# Substitutions in a minibinder against a DUF4440 domain-containing protein

The target is a DUF4440 domain-containing protein from Pseudomonadota.

Target sequence: MASLSPHPLWRMEQQFWLGDAAFHAQHLAPGALMVLPPPVGVLDRAGTLASIRGVPRWETVRFDDQVLADDGTGVVVLAYRAHASRGAPGGAYAALCSSTYVRHQDQWLLALHHQTPLP

Starting binder sequence: MSLFEKVLEIKEKIKKLPIGSEAFYSAYKEAVEIIEKNIGSFSEEEREILREFYRKGKEAVEYQERLNQ

Computed backbone of the complex, before any changes:
Amino acid sequence: MASLSPHPLWRMEQQFWLGDAAFHAQHLAPGALMVLPPPVGVLDRAGTLASIRGVPRWETVRFDDQVLADDGTGVVVLAYRAHASRGAPGGAYAALCSSTYVRHQDQWLLALHHQTPLP
Amino acid sequence: MSLFEKVLEIKEKIKKLPIGSEAFYSAYKEAVEIIEKNIGSFSEEEREILREFYRKGKEAVEYQERLNQ
């Protein structure tokens, strides 16, 4: 069951689903990669920003089966099941996801995000 | 508006849809259906312009069909 997490990266993860291009520009690492469903595939940082500029985002997102791995070296991995919606019948989307955040000075930046769509 | 222009309109619409959404895939399906039903009506130049988009659209349609099995 997804719940509201107090950990800052779970909130940031939700903001990547719901947030606009400005949010992404501020929080994507310089070498960020997104691995997205076909036919999109792999996008680098510039491709990611281009893909969402001026585009409506998900209206809601909920996370289940959340796991956070922190090795203490400035790398944090989130793994979870996402349930996103555009708010209309048939607008639901589910995926197994992971995200890798790297610490850059006093900030966490998203370095890798992967979605494996579920039926 | 021509069928070619309609397909280009759908291509531009797809850029504005959330990747992975039902609307995203439905738009690809619509475009692919128009192209396949009307391939003989497109000029060689128009087919060349649409070639990569059609390839991506077929990938999208086939992917969705596999998810619905």

All structures and outcomes here are computed, so each verdict rests on a prediction rather than a measurement.

## Mutant 1: p.Ala23Leu

The substitution p.Ala23Leu, in helix 2 of the binder, leaves computed binding about the same. Alanine only grazes target Arg86, and leucine makes similarly marginal contact with target Gly90. The larger hydrophobic side chain appears to find little extra surface to cover, and the starting sequence remains the working design.

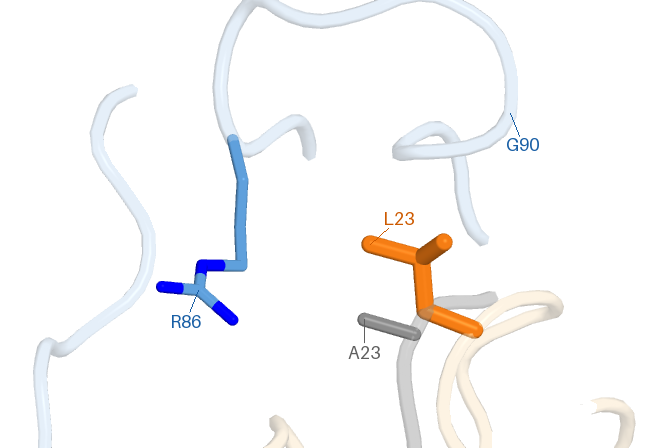
Binder substitution p.Ala23Leu is shown with the old side chain in gray, the new one in orange, and target Arg86 and Gly90 in blue. Dashes in these pictures mark polar contacts in a single prediction; only those that persist from model to model count as bonds in the text.

## Mutant 2: p.Ala60Pro

With p.Ala60Pro in helix 3, the mutant underperforms badly in silico. Binder Ala60 rests against target Pro39, whereas the proline mutant cannot be placed reliably on the target. Proline lacks the backbone NH needed for helical hydrogen bonding, so it may distort the helix just where it meets the target. Alanine stays.

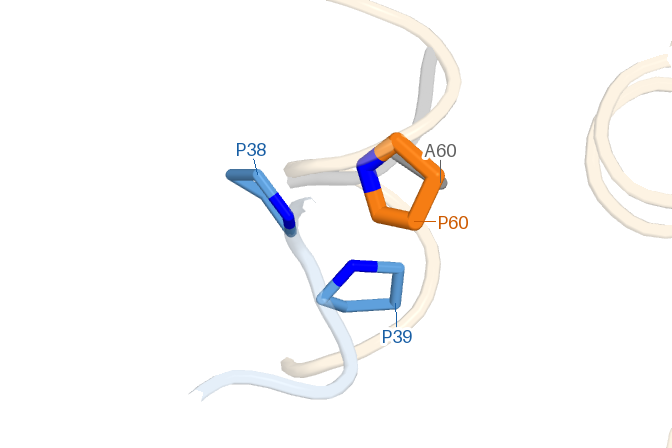
The p.Ala60Pro mutant is laid onto the earlier design's pose beside target Pro38 and Pro39.

## Mutant 3: p.Phe24Tyr

In helix 2, p.Phe24Tyr is expected to hurt binding. The phenylalanine ring lies against target Pro39, and with tyrosine the model no longer settles on a convincing complex. The only chemical difference is a hydroxyl group, which may be crowded or lack a hydrogen-bond partner in these nonpolar surroundings. The working design keeps Phe24.

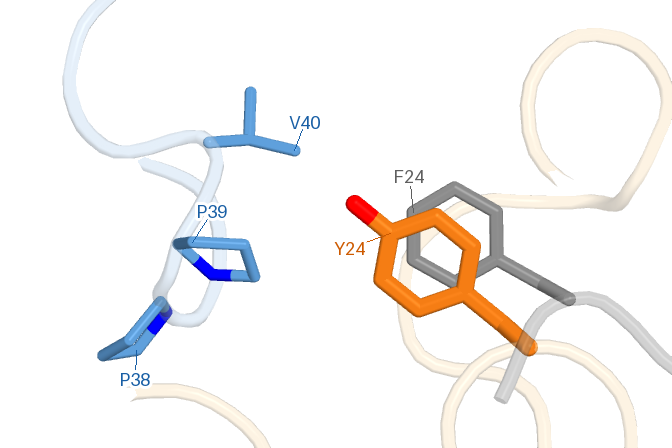
Binder substitution p.Phe24Tyr appears with target Pro38, Pro39 and Val40.

## Mutant 4: p.Lys56Tyr

Computed binding goes down with p.Lys56Tyr, in helix 3. Both lysine and tyrosine contact target Pro39, so the contacts alone do not explain the loss. Lysine has a flexible hydrocarbon stem beneath its charged tip, and this may fit against the proline more easily than a rigid ring does. Lys56 is retained.

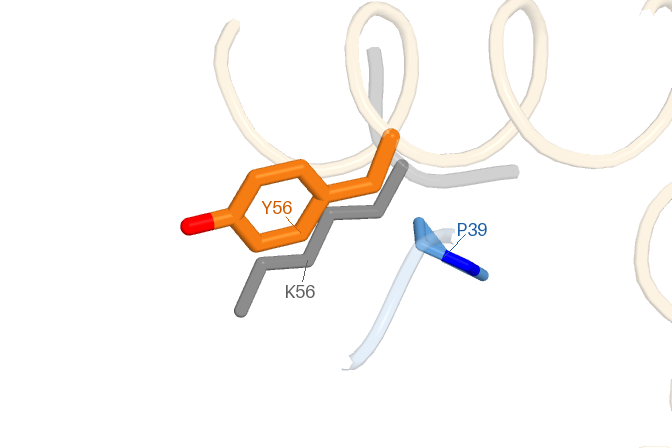
Target Pro39 is drawn beside binder substitution p.Lys56Tyr.

## Mutant 5: p.Ser21Thr

The mutant carrying p.Ser21Thr, in the loop before helix 2, outperforms the working design in silico. Serine only brushes target Trp58 and Arg86, while threonine nestles against target Trp58 and Gly91. Elsewhere, binder Glu22 and Ala23 gain backbone-to-backbone hydrogen bonds with target Gly90, and binder Leu67 comes to rest on target Pro117.

Threonine keeps the hydroxyl of serine and adds a methyl group. That branch plausibly fills a small gap beside the tryptophan and restricts the loop, aligning the neighbouring backbone with the target. This mutant becomes the working design.

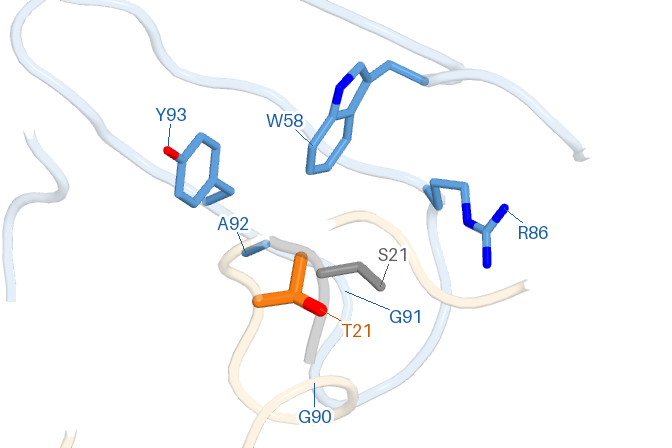
Binder substitution p.Ser21Thr is shown among target Trp58, Arg86, Gly90, Gly91, Ala92 and Tyr93.

## Mutant 6: p.Glu59Phe

Introducing p.Glu59Phe into helix 3 makes the protein far less likely to bind, by the model. Glutamate lies along target Pro38 and Pro39, but the phenylalanine mutant has no dependable bound position. Although aromatic rings often pair well with proline, this site may need a flexible side chain whose polar end can face water. The substitution is discarded.

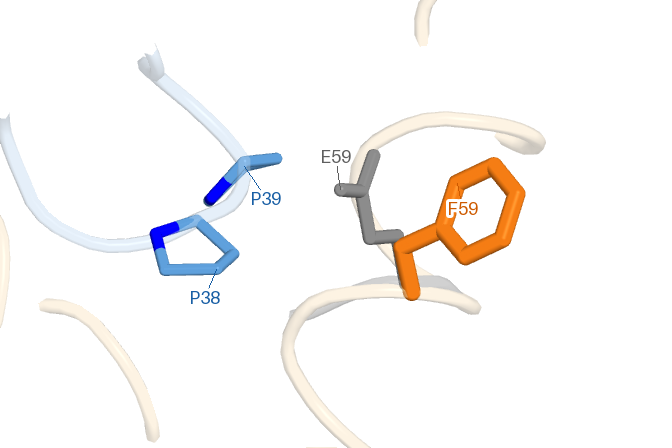
The p.Glu59Phe mutant is superimposed on the earlier design's pose, with target Pro38 and Pro39.

## Mutant 7: p.Tyr28Ile

The helix 2 mutant p.Tyr28Ile is expected to be a much weaker binder. Binder Tyr28 is one of several residues gathered around target Pro39, and with isoleucine the arrangement of the two proteins becomes uncertain. A shorter, branched side chain probably cannot reproduce the reach and flat face of the ring. Tyr28 stays in place.

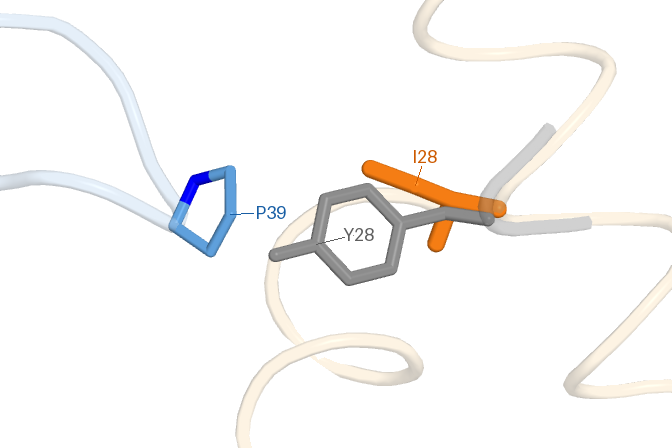
Binder substitution p.Tyr28Ile is seen next to target Pro39.

## Mutant 8: p.Gln64His

With p.Gln64His in helix 3, the mutant roughly matches the working design in silico. Neither glutamine nor histidine makes lasting contact with the target, which is consistent with an exchange of polar side chains mattering little here. The substitution is not carried forward.

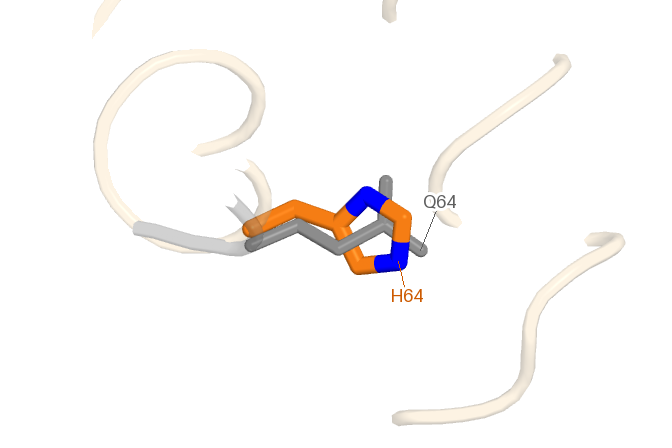
Binder substitution p.Gln64His is shown with no target residue close enough to draw.

## Mutant 9: p.Glu22Trp

Near the start of helix 2, p.Glu22Trp sends computed binding sharply down. Binder Glu22 sits against target Gly90 and shares a backbone-to-backbone hydrogen bond with it, while the tryptophan mutant yields no trustworthy complex. Tryptophan has the same backbone groups, but its bulk may keep them from approaching the target loop. Losing the negative charge could also matter, and Glu22 is kept.

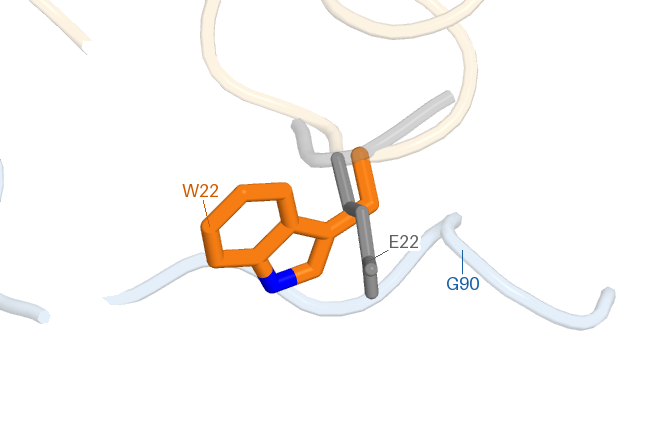
The p.Glu22Trp mutant is overlaid on the earlier design's pose near target Gly90.

## Mutant 10: p.Phe24Val

The substitution p.Phe24Val, in helix 2, is expected to hurt binding severely. Phenylalanine contacts target Pro39, and the model cannot say where the valine mutant sits. Valine is hydrophobic but probably too short to replace the ring, and it is less comfortable in a helix. Together with the tyrosine result, this suggests that the position needs both size and a nonpolar tip. Phe24 remains.

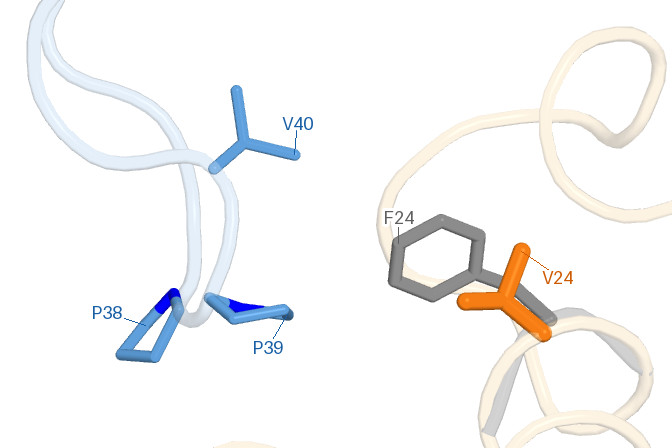
The p.Phe24Val mutant is placed in the earlier design's pose with target Pro38, Pro39 and Val40.

## Mutant 11: p.Tyr63Phe

Computed binding goes up with p.Tyr63Phe, in helix 3. Both rings lie against target Pro38 and Pro117, so no new contact accounts for the gain. One reasonable inference is that removing the hydroxyl preserves the aromatic packing while sparing the cost of drawing a polar group out of water. Phe63 joins Thr21 in the working design.

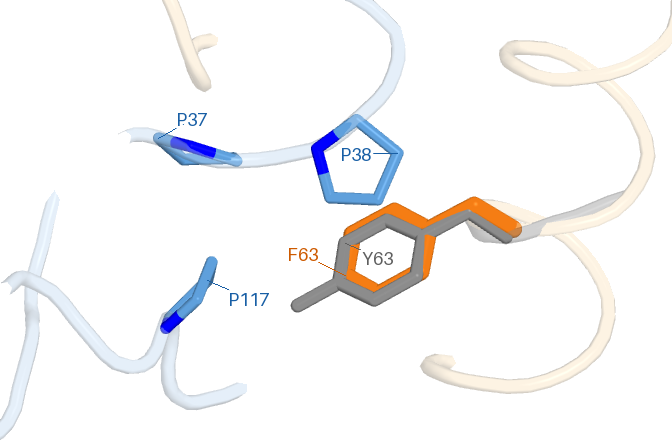
Binder substitution p.Tyr63Phe is drawn with target Pro37, Pro38 and Pro117.

## Mutant 12: p.Ala23Leu

Made alongside Thr21 and Phe63, the helix 2 substitution p.Ala23Leu is expected to give a stronger binder. In the current working design, Ala23 only skims target Gly90, without the hydrogen bond seen in mutant 5. Leucine presses against that glycine and forms a backbone-to-backbone hydrogen bond with it.

The same substitution is neutral in the starting sequence, so its value depends on its background. Thr21 may position this segment so that leucine can reach the target, although no mutant separates that influence from the influence of Phe63. Leu23 is carried forward.

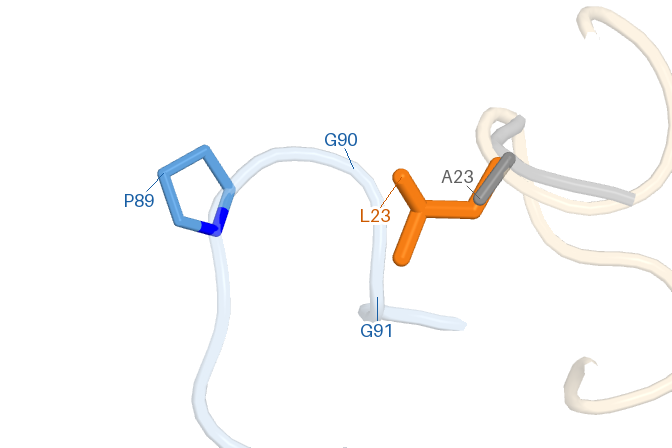
Target Pro89, Gly90 and Gly91 are shown beside binder substitution p.Ala23Leu.

## Mutant 13: p.Glu22Asp

In helix 2, p.Glu22Asp is expected to make little difference to binding. Aspartate preserves both the packing against target Gly90 and the hydrogen bond between the backbones. A contact made largely through the main chain can plausibly tolerate a shorter acidic side chain more easily than a bulky tryptophan. The working design retains Glu22.

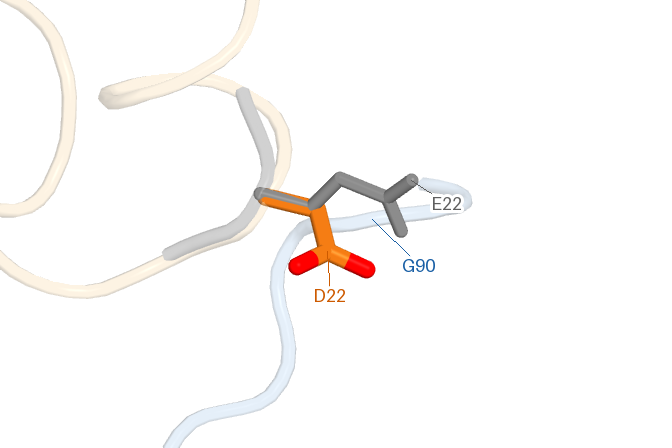
Binder substitution p.Glu22Asp appears beside target Gly90.

## Mutant 14: p.Phe4Tyr

Computed binding holds about level with p.Phe4Tyr, in helix 1. Neither ring engages the target consistently. The added hydroxyl that is costly at binder position 24 seems harmless at this site outside the interface, but it brings no clear benefit and is not adopted.

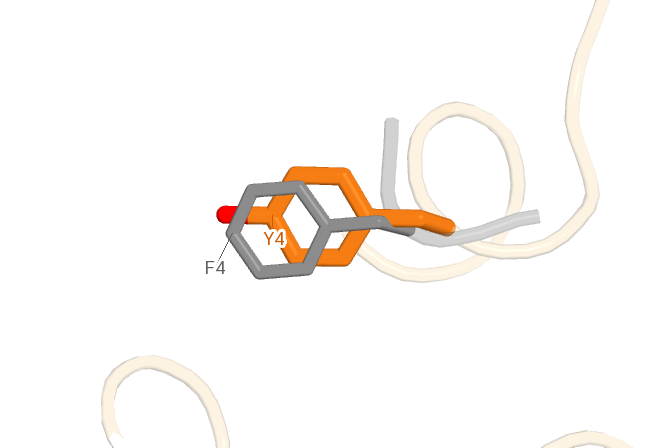
Binder substitution p.Phe4Tyr is pictured without target residues, as none lies near enough.

## Mutant 15: p.Ser26Glu

The helix 2 mutant p.Ser26Glu is about as likely to bind as the working design, by the model. Neither serine nor glutamate has a persistent partner on the target, even though binder residues 24, 25 and 28 all do. Successive side chains point in different directions around a helix, which probably keeps the new charge out of the way. Ser26 stays.

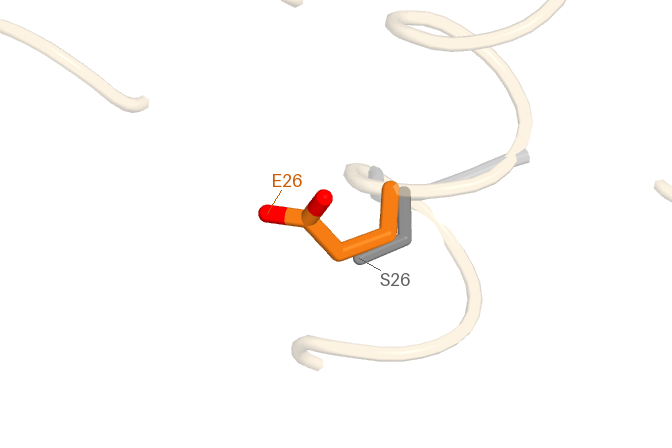
Binder substitution p.Ser26Glu is shown with no target residue within drawing range.

## Mutant 16: p.Thr21Gln

With p.Thr21Gln in the loop before helix 2, the mutant underperforms by a wide margin in silico. Threonine fits against target Trp58 and Gly91, whereas glutamine leaves the binder's placement unresolved. The three residues compared here suggest a tight fit, with serine offering too little surface and glutamine being too long and flexible. Thr21 is retained.

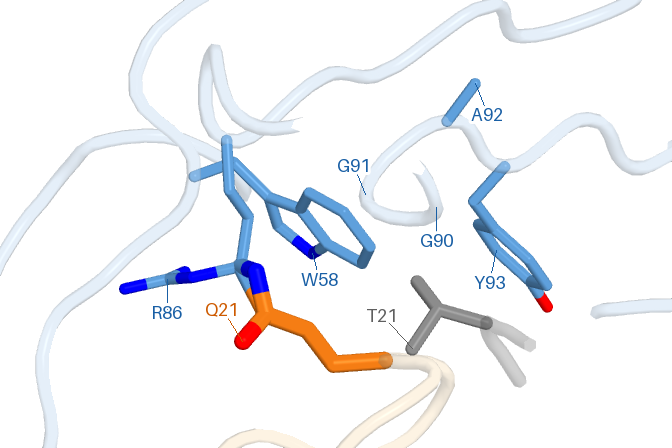
Binder substitution p.Thr21Gln is displayed with target Trp58, Arg86, Gly90, Gly91, Ala92 and Tyr93.

## Mutant 17: p.Ala60Ile

Computed binding goes down steeply with p.Ala60Ile, in helix 3. Alanine sits against target Pro39, and no reliable complex emerges with isoleucine. There may be room for little more than a methyl group here. Alanine also favors helices more than either isoleucine or proline, which could contribute to both losses. The working design keeps Ala60.

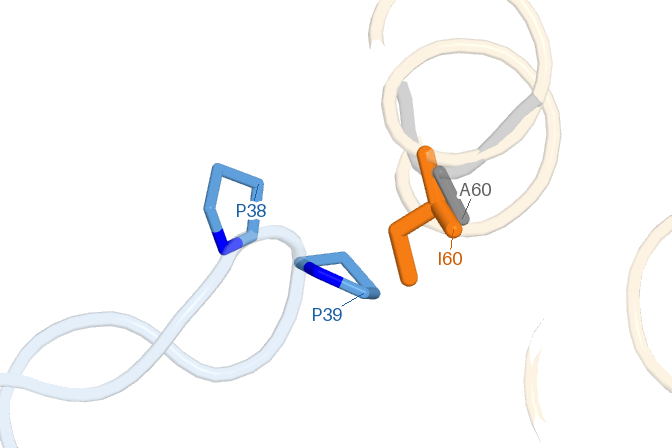
The p.Ala60Ile mutant is mapped onto the earlier design's pose alongside target Pro38 and Pro39.

## Mutant 18: p.Pro18Gln

The mutant with p.Pro18Gln, in the loop after helix 1, is expected to be a far weaker binder. Proline rests on target Trp58 and Arg86. Glutamine keeps both contacts and adds hydrogen bonds to target Trp58 and the backbone of target Pro56, while binder Phe63 gains contact with target Pro37. However, binder Lys16 loses its backbone hydrogen bond to target Arg86, and binder Leu67 loses contact with target Leu118.

New hydrogen bonds need not be a net gain, since they replace bonds to water. Here they may fail to repay the lost contacts and the loop rigidity that proline provides. Pro18 stays.

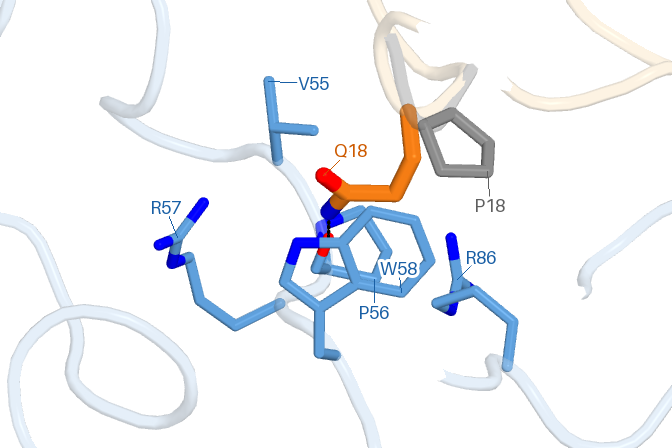
Binder substitution p.Pro18Gln is shown with target Val55, Pro56, Arg57, Trp58 and Arg86.

## Mutant 19: p.Tyr25Arg

In helix 2, p.Tyr25Arg makes the protein much less likely to bind, by the model. Tyrosine forms a hydrogen bond to the backbone of target Pro38, while the arginine mutant finds no well-defined position. Arginine can also donate hydrogen bonds, but its charge and flexibility probably suit this proline-rich surface less well than a hydroxyl held on a rigid ring. Tyr25 is kept.

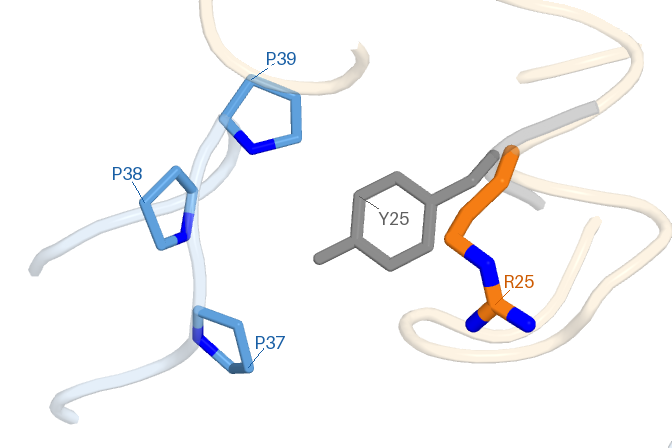
Target Pro37, Pro38 and Pro39 are drawn with binder substitution p.Tyr25Arg.

## The design with p.Ser21Thr, p.Ala23Leu and p.Tyr63Phe

The best design overall is mutant 12, which carries these three substitutions. It far outperforms the starting binder in silico, and its interface is predicted with confidence.

Final binder sequence: MSLFEKVLEIKEKIKKLPIGTELFYSAYKEAVEIIEKNIGSFSEEEREILREFYRKGKEAVEFQERLNQ

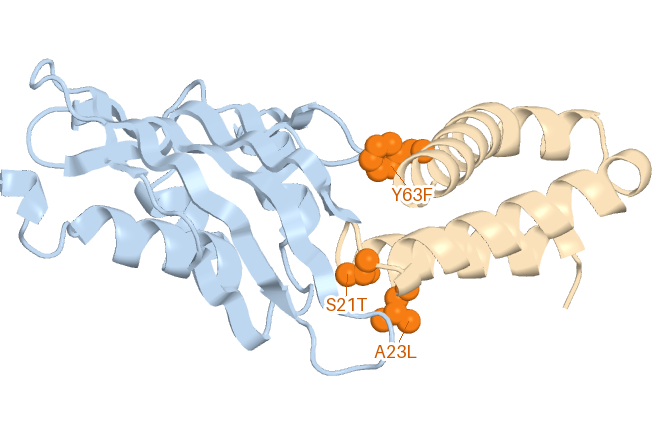
The whole final complex is shown with the target in pale blue, the binder in pale orange, and the side chains that differ from the start as orange spheres.

## What the predictions favor against this target

The predictions favor a binder that closely surrounds target Pro38 and Pro39. Helix 2 supplies aromatic rings, with Phe24 and Tyr28 against Pro39 and Tyr25 hydrogen-bonded to the backbone of Pro38. Helix 3 supplies the flexible Lys56 and Glu59, the small Ala60, and a nonpolar ring at position 63 that bridges target Pro38 and Pro117. Binder Ile19 contacts target Pro37 and Val40, and binder Leu67 covers target Pro117 to Pro119, although neither is tested by substitution.

At the second patch, around target Trp58, Arg86, Gly90 and Gly91, the model prefers a rigid proline at binder position 18 and a compact, branched threonine at 21. Either acidic residue serves at 22, and leucine is preferred at 23 once Thr21 and Phe63 are present. This arrangement lets binder residues 22 and 23 pair their backbone with target Gly90, while the backbone of binder Lys16 bonds to target Arg86.

The predictions disfavor bulky replacements at binder positions 22 and 60, proline at 60, glutamine at 18 or 21, aromatic rings at 56 or 59, ring hydroxyls at 24 or 63, and loss of the rings at 24, 25 or 28. The substitutions at 4, 26 and 64, which lack steady target contact, change little. Computed binding gains come from modest increases in nonpolar character at positions already close to the target, with the residues around target Pro39 left intact.